User: The target is the lysozyme inhibitor LprI-like N-terminal domain-containing protein from Lysobacter: MTRPSYDHCLEQTEGVTPAIQECVDTEYEYQDKRLNDAYKALLTKLPQERHDGLREQQRAWIKKRDADCDTGPEPGQGQTLEANACLVDMTAARAGELEAMLAGA

The starting nanobody, numbered sequentially, is: EVQLVESGGGLVQPGGSLRLSCAASGRNFDRYDMGWFRQAPGKGRELVASITAGSGITYYPDSVEGRFTISRDNAKRMVYLQMNSLRAEDTAVYYCAARSRGGPPDDYDYWGQGTQVTVSS

In silico complex, binder last:
Amino acid sequence: MTRPSYDHCLEQTEGVTPAIQECVDTEYEYQDKRLNDAYKALLTKLPQERHDGLREQQRAWIKKRDADCDTGPEPGQGQTLEANACLVDMTAARAGELEAMLAGA
Amino acid sequence: EVQLVESGGGLVQPGGSLRLSCAASGRNFDRYDMGWFRQAPGKGRELVASITAGSGITYYPDSVEGRFTISRDNAKRMVYLQMNSLRAEDTAVYYCAARSRGGPPDDYDYWGQGTQVTVSS
């Protein structure tokens, strides 16, 4: 789940593209760190034989995220913003999934 | 989906400086975190600098902090490593590497073939 501050940031842009991109970049940095922290915590808790499976799950997830959020070869500004927002949303969802796995471990 | 080619290695005296370049080809360069690694003979590969996509947050291990600076130019698809105050122990093959954002933190997917840096009198 993305943060309320992300929604607030987007509201204040009033559709101005560079401002939207800044909101997206800021939220993506947060969600990427959140995901990495959960992944590292999982590696600490899971036995060694489970580590390769987790890596393969994460690699498969990256391929799906990047495909779902693909801009194509020559995107316009709007398509780039949509793809970057897509990356934020999918990364936030995955971070939540890994945190849930961590809680059940 | 990114290919990386390093350049700029060579022989340099202790205390000298050297600038390494990494040219990237392929799509979505701006979605990759980039790193420089080095490997001295008989040793494991060691991260010496990294820079995130987006905000460009950098990291350096203590062994090189204050001496090495990583930067990137997304428009030119270039990554640079400025190395100052070089020491003999910095002698190694230096590799440019790329990590897909959201991937495992220690899992760089794409690597260059390396460039030799030799620090010697």
């Amino acid at each position: 789940m993305t943060r309320p501050s992300y929604d607030h940031c987007l509201e204040q842009t009033e559709g101005v593209t560079p401002a939207i991109q800044e909101c997206v970049d800021t939220e993506y940095e947060y969600q990427d760190k959140r995901l990495n922290d959960a992944y590292k915590a999982l590696l600490t808790k899971l036995p060694q034989e489970r580590h390769d499976g987790l890596r393969e799950q994460q690699r498969a997830w990256i391929k799906k995220r990047d495909a779902d959020c693909d801009t194509g070869p020559e995107p316009g500004q709007g398509q780039t913003l949509e793809a970057n927002a897509c990356l934020v949303d999918m990364t936030a969802a995955r971070a939540g999934e890994l945190e849930a796995m961590l809680a059940g471990a | 989906e990114v290919q990386l080619v390093e350049s700029g290695g060579g022989l340099v005296q202790p205390g000298g400086s050297l600038r390494l370049s990494c040219a990237a080809s392929g799509r979505n360069f701006d979605r990759y975190d980039m790193g420089w690694f080095r490997q001295a003979p008989g040793k494991g590969r060691e991260l010496v600098a990294s820079i995130t996509a987006g905000s460009g947050i950098t990291y350096y291990p203590d062994s090189v902090e204050g001496r090495f600076t990583i930067s990137r130019d997304n428009a030119k698809r270039m990554v640079y490593l400025q190395m100052n105050s070089l020491r003999a122990e910095d002698t190694a093959v230096y590799y440019c590497a790329a990590r897909s954002r959201g991937g495992p933190p220690d899992d760089y997917d794409y690597w260059g073939q390396g460039t030799q840096v030799t620090v010697s009198s």

Every structure and effect here is predicted, and none is measured.

The first candidate, with this nanobody as the template, has glutamate in place of Asp107, a CDR3 residue salt-bridged to target Arg59. Would the complex be more or less stable?

Expert: About equally stable, by prediction, so the template stays. Glutamate bridges to both Arg55 and Arg59 of the target, suggesting that charge matters more here than reach.

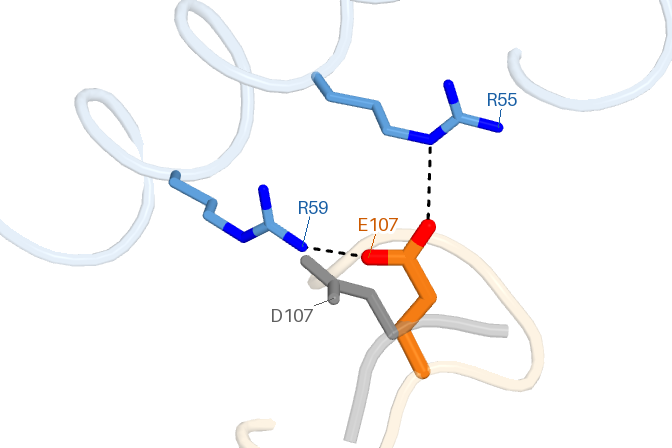
Glutamate (orange) in place of Asp107 (gray), with target Arg55 and Arg59 (blue). Each close-up shows one of several predicted models, with close polar atoms joined by dashes; the description keeps to bonds found in a majority of the models.

User: Arg31 in CDR1 hydrogen-bonds to the target's Cys69 backbone and rests against its Leu87. What is the net effect of asparagine in place of Arg31?

Expert: A predicted loss in binding, so arginine stays. No reliable pose emerges, but asparagine is probably too short for those contacts.

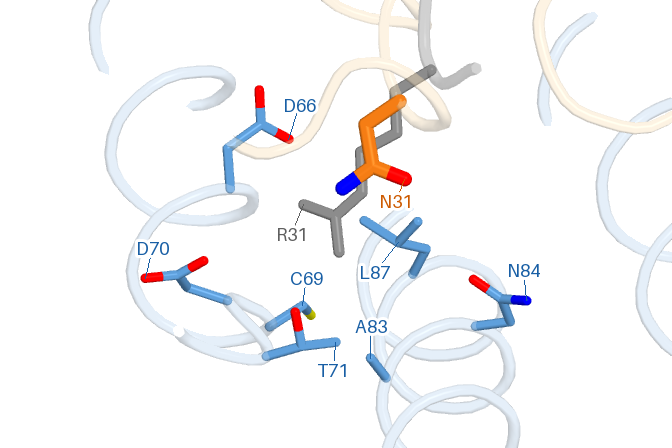
Asparagine in place of Arg31, with target Asp66, Cys69 and Leu87.

User: Asp106 in CDR3 has no consistent target contact. With glutamine in its place, does the binder hold on any differently?

Expert: Not really, the predictions say, and the template stands. Glutamine also finds no lasting partner, which may explain this, although binder Asp109 gains a salt bridge to target Arg59.

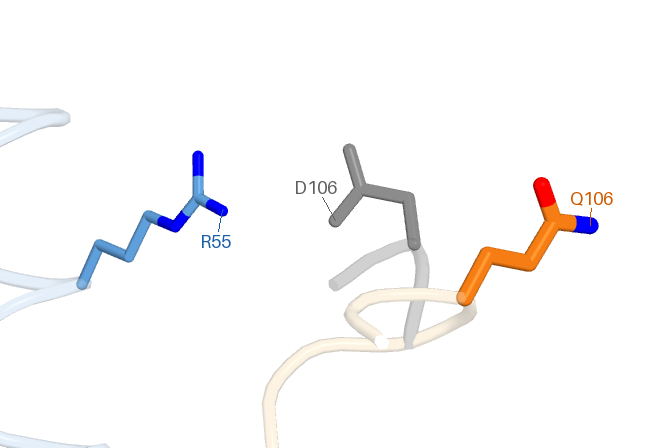
Glutamine in place of Asp106, with target Arg55.

User: Does lysine in place of Arg27, a CDR1 residue salt-bridged to target Asp70, disrupt association?

Expert: No, predicted association is promoted, and this becomes the template. Lysine makes the same salt bridge, so the contacts don't explain the gain.

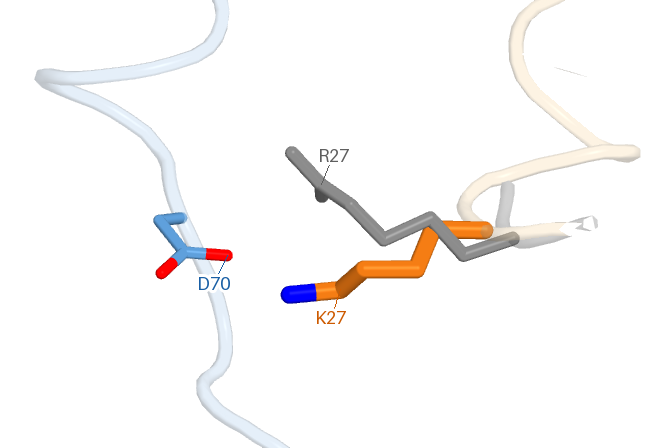
Lysine in place of Arg27, with target Asp70.

User: Gly103 in CDR3 only grazes target Asn36, Gln58 and Ile62. Would leucine in its place make the complex more or less stable?

Expert: About equally stable as modelled, so glycine stays. Leucine lies against target Arg59 and Ile62, but binder Ser55, Pro104 and Pro105 lose some packing, perhaps cancelling the benefit.

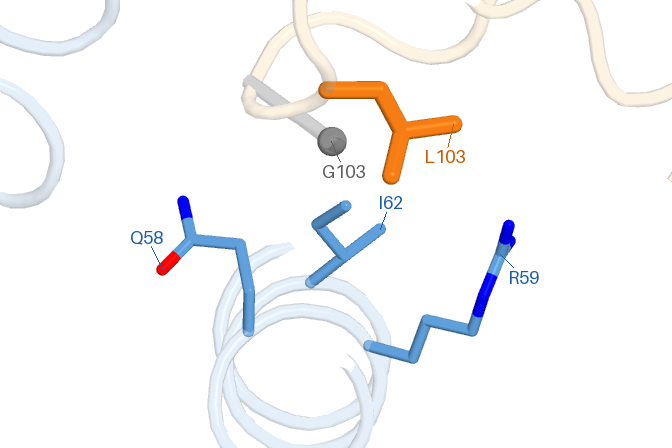
Leucine in place of Gly103, with target Gln58, Arg59 and Ile62.

User: Ser55 in CDR2 touches target Glu29 and bonds to it through the backbone. In CDR3, Ser100 touches target Ile62, and Gly102's backbone bonds to target Asp32 and Gln58. What is the net effect of proline in place of Ser55, tyrosine in place of Ser100 and threonine in place of Gly102?

Expert: A large predicted loss in binding, with no trustworthy pose, so none is kept. Proline cannot donate a backbone hydrogen bond, and the larger residues may crowd CDR3, but the blame can't be assigned.

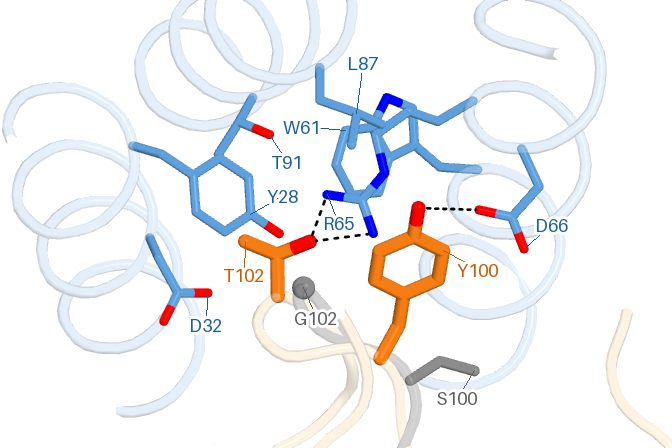
Threonine in place of Gly102 and tyrosine in place of Ser100, with target Asp32, Trp61 and Arg65.

User: With just glutamate in place of Ser100, against target Ile62, does the binder hold on differently?

Expert: Yes, it is predicted to hold on better, and becomes the template. Glutamate still touches Ile62. Binder Arg101 gains packing against target Asp32 as Gly102 loses its bond there, and binder Asp109 pairs with target Arg59, so the benefit may be indirect.

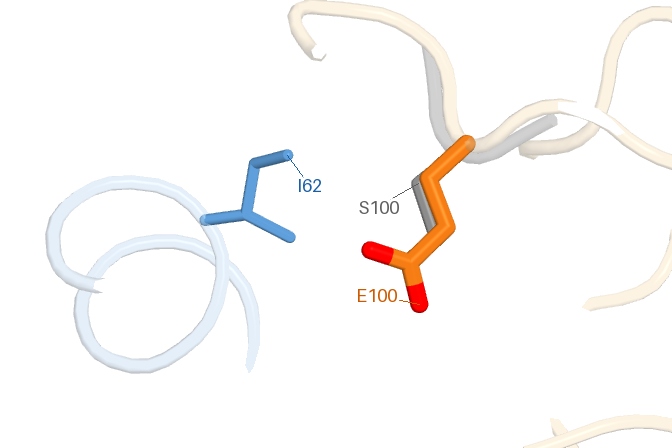
Glutamate in place of Ser100, with target Ile62.

User: Does arginine in place of Ser55, the CDR2 contact with target Glu29, disrupt association?

Expert: No, predicted association is unaffected, so serine stays. Arginine bridges to target Glu22, hydrogen-bonds to Thr26 and touches Glu29. Losing the backbone bond to Glu29 and binder Lys27's salt bridge may offset this.

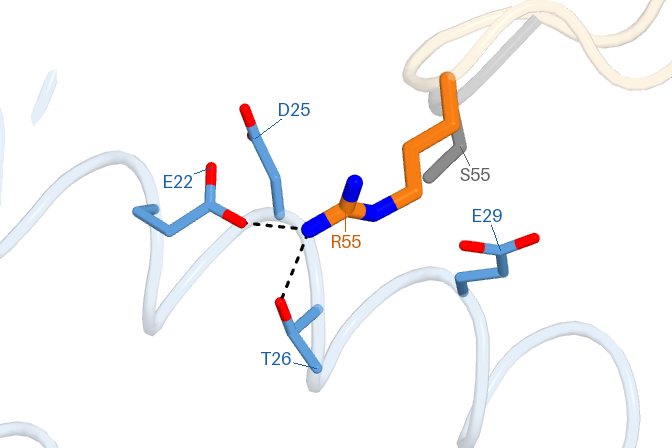
Arginine in place of Ser55, with target Glu22, Thr26 and Glu29.

User: Binder Asp107 now pairs with target Arg55 and Arg59. Would leucine in its place make the complex more or less stable?

Expert: Far less stable, by prediction, so aspartate stays. The pose is uncertain, but leucine offers the arginines no opposite charge, which likely explains why it fails where glutamate is tolerated.

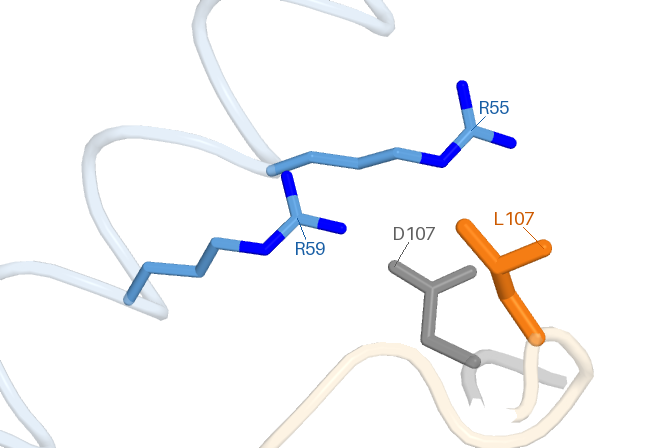
Leucine in place of Asp107, with target Arg55 and Arg59.

User: Binder Gly103 still skims target Asn36, Gln58 and Ile62. On this template, what is the net effect of leucine in its place?

Expert: A computed loss in binding, so it is dropped. Leucine touches target Ile62 and its backbone bonds to Asn36, but binder Lys27 and Ser55 lose their partners. Fitting it in may shift the other loops.

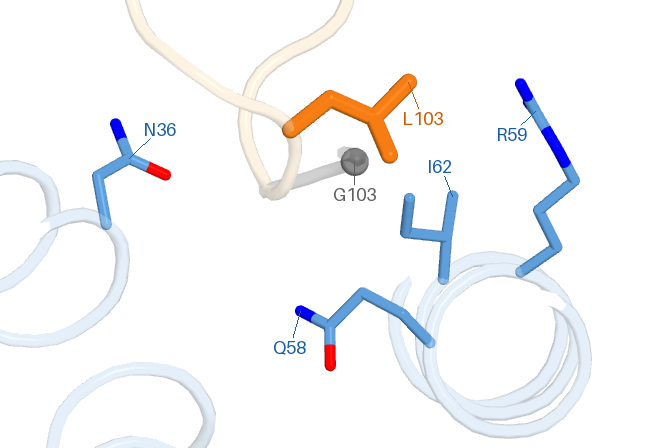
Leucine in place of Gly103, with target Asn36 and Ile62.

User: Gly54 in CDR2 brushes target Glu29, while binder Glu100 and Gly103 lie by target Ile62. Do serine in place of Gly54, aspartate in place of Glu100 and tyrosine in place of Gly103 alter the binder's hold?

Expert: Yes, it is predicted to lose hold badly, with no dependable pose, and the template stands. Added bulk at either glycine or the shorter acid could be responsible.

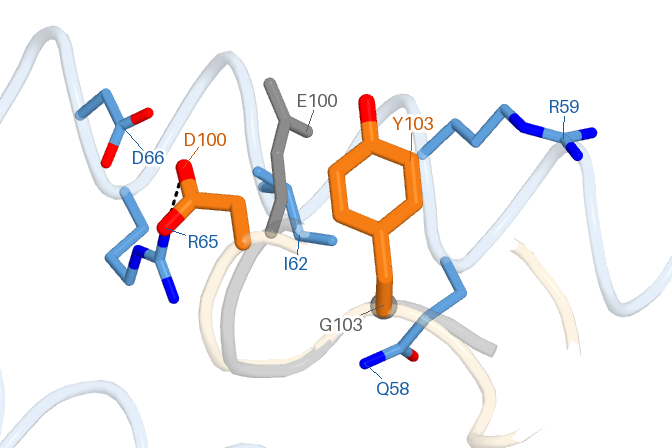
Tyrosine in place of Gly103 and aspartate in place of Glu100, with target Gln58, Ile62 and Arg65.

User: Thr52 in CDR2 grazes target Glu29. In CDR3, Arg101 bridges to target Glu29 and Asp32, lies against Tyr28 and makes a backbone bond to Arg65, while binder Asp109 pairs with target Arg59. Do asparagine in place of Thr52, asparagine in place of Arg101 and proline in place of Asp109 disrupt association?

Expert: Yes, predicted association is disrupted, so none is kept. Both asparagines hydrogen-bond to target Asp32, and Asn101 also to Tyr28 and Arg65, while proline has no steady partner. The lost salt bridges probably matter, though no change is isolated.

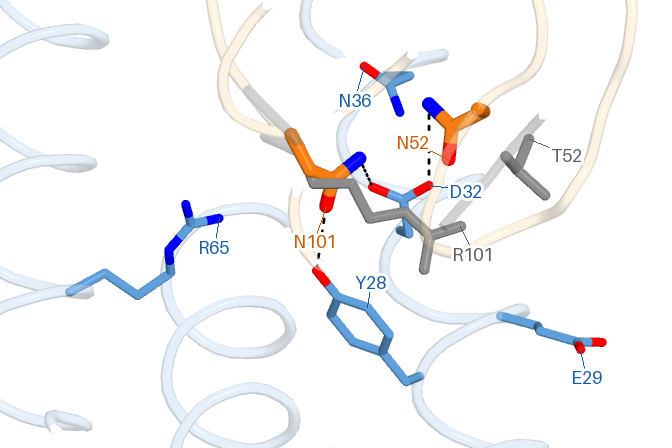
Asparagines in place of Arg101 and Thr52, with target Tyr28, Glu29 and Asp32.

User: Binder Ser55 contacts target Glu29, Gly103 hardly reaches the target, and Pro104 rests on target Tyr39, Arg55 and Gln58. With tyrosine in place of Ser55, leucine in place of Gly103 and serine in place of Pro104, would the complex be more or less stable?

Expert: Far more stable, by prediction, and this becomes the template. Tyrosine lies against target Glu22 and Asp25, with a backbone bond to Asp25. Leucine packs against target Arg55 and Ile62, its backbone bonding to Tyr39 and Arg55, and serine also hydrogen-bonds to that arginine. Binder Arg99 pairs with target Asp32, while binder Lys27 and Asp107 lose their bridges to target Asp70 and Arg55 respectively. Since leucine alone brings no gain, removing proline may let the loop accommodate it, but the credit belongs to the combination.

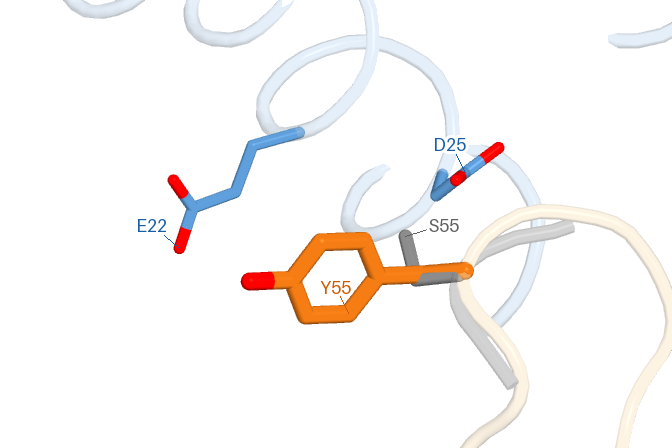
Tyrosine in place of Ser55, with target Glu22 and Asp25 and the old binder laid onto the new pose.

User: Binder Gly54 now just brushes target Asp25. What is the net effect of lysine in its place?

Expert: A large predicted loss in binding, so glycine stays. No convincing pose appears despite the nearby target acids, suggesting that space or backbone shape outweighs charge.

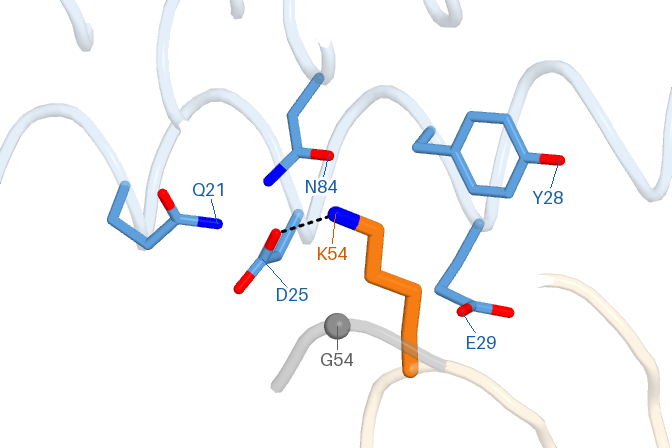
Lysine in place of Gly54, with target Asp25, Tyr28 and Glu29.

User: With tryptophan in place of Arg99, a CDR3 residue salt-bridged to target Asp32, does the binder hold on differently?

Expert: Yes, its expected hold is far weaker, so arginine stays. The pose is unresolved, but a bulky neutral ring cannot supply the salt bridge and may not fit.

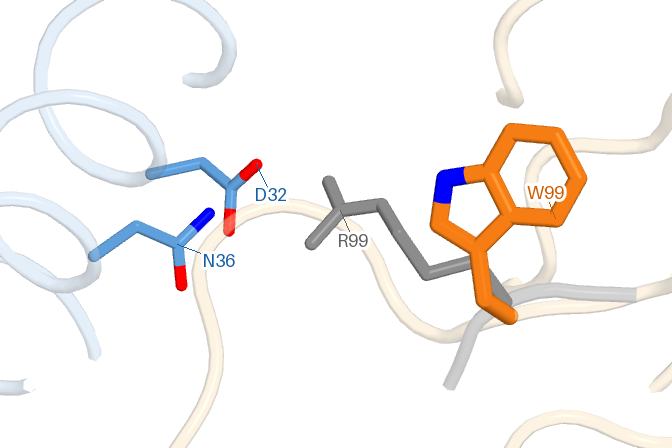
Tryptophan in place of Arg99, laid onto the template's pose, with target Asp32 and Asn36.

User: Does glutamate in place of Gly54, beside target Asp25, disrupt association?

Expert: Yes, severely in the prediction, leaving no reliable pose, and the template stands. With both charges failing, this position probably needs glycine's smallness or flexibility.

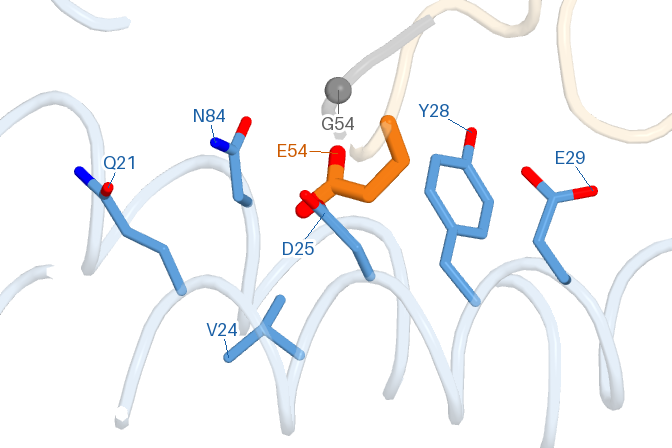
Glutamate in place of Gly54, laid onto the template's pose, with target Asp25, Tyr28 and Glu29.

User: Would tyrosine in place of Ser104, which hydrogen-bonds to target Arg55, make the complex more or less stable?

Expert: Far less stable as computed, so serine stays. The binder can't be placed with confidence, but the ring may be too large for a site that accepts serine or proline.

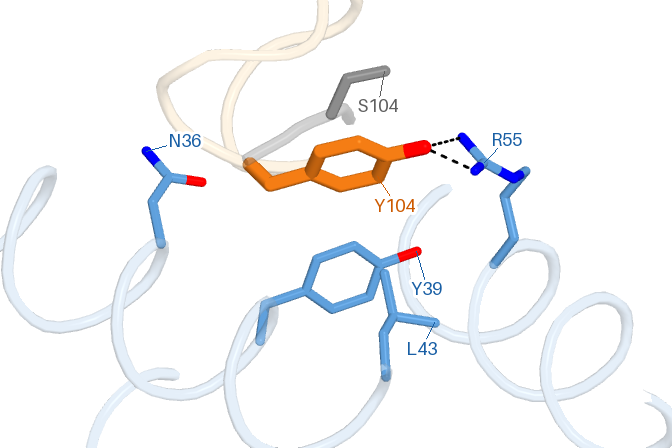
Tyrosine in place of Ser104, with target Tyr39, Leu43 and Arg55.

User: Binder Asp106 now rests against target Lys40 in a salt bridge. What is the net effect of glutamate in its place?

Expert: A large predicted loss in binding, without a settled pose, so aspartate stays. The charge is unchanged, so length may matter now that this position has a partner, which it lacks in the template that tolerates glutamine.

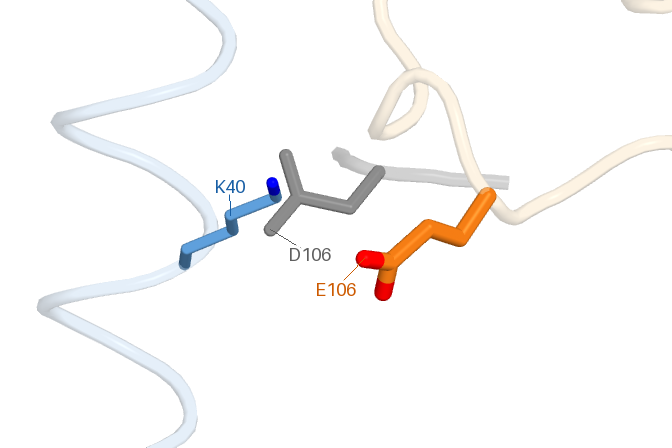
Glutamate in place of Asp106, with target Lys40.

User: Which design is best overall, and what does this target want?

Expert: The best carries Lys27, Tyr55, Glu100, Leu103 and Ser104. Its interface is confidently modelled, and it is predicted to bind far better than the start: EVQLVESGGGLVQPGGSLRLSCAASGKNFDRYDMGWFRQAPGKGRELVASITAGYGITYYPDSVEGRFTISRDNAKRMVYLQMNSLRAEDTAVYYCAARERGLSPDDYDYWGQGTQVTVSS

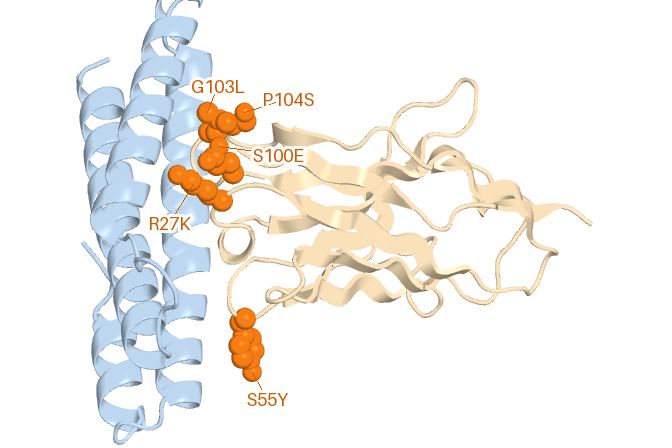
The final complex, with the target pale blue, the binder pale orange and the changed side chains as orange spheres.

The predictions favor matching the charges on this mostly helical surface. Binder Arg99 and Arg101 meet target Asp32 and Glu29, binder Arg31 reaches target Asp66, Cys69 and Leu87, and the short acid Asp106 meets target Lys40. Packing comes from binder Tyr55 on target Glu22 and Asp25, Glu100 and Leu103 on target Ile62, and Pro105 on target Tyr39, Lys40 and Leu43. Binder Gly102 and Leu103 add backbone hydrogen bonds.

In the binder, they also favor taking Tyr55, Leu103 and the small, polar Ser104 together. Lysine at 27 and an acid at 107 are favored on earlier templates, though neither has a steady final contact. They argue against long side chains at 54, bulky rings at 99 or 104, shortening Arg31 and lengthening Asp106 once it has a partner.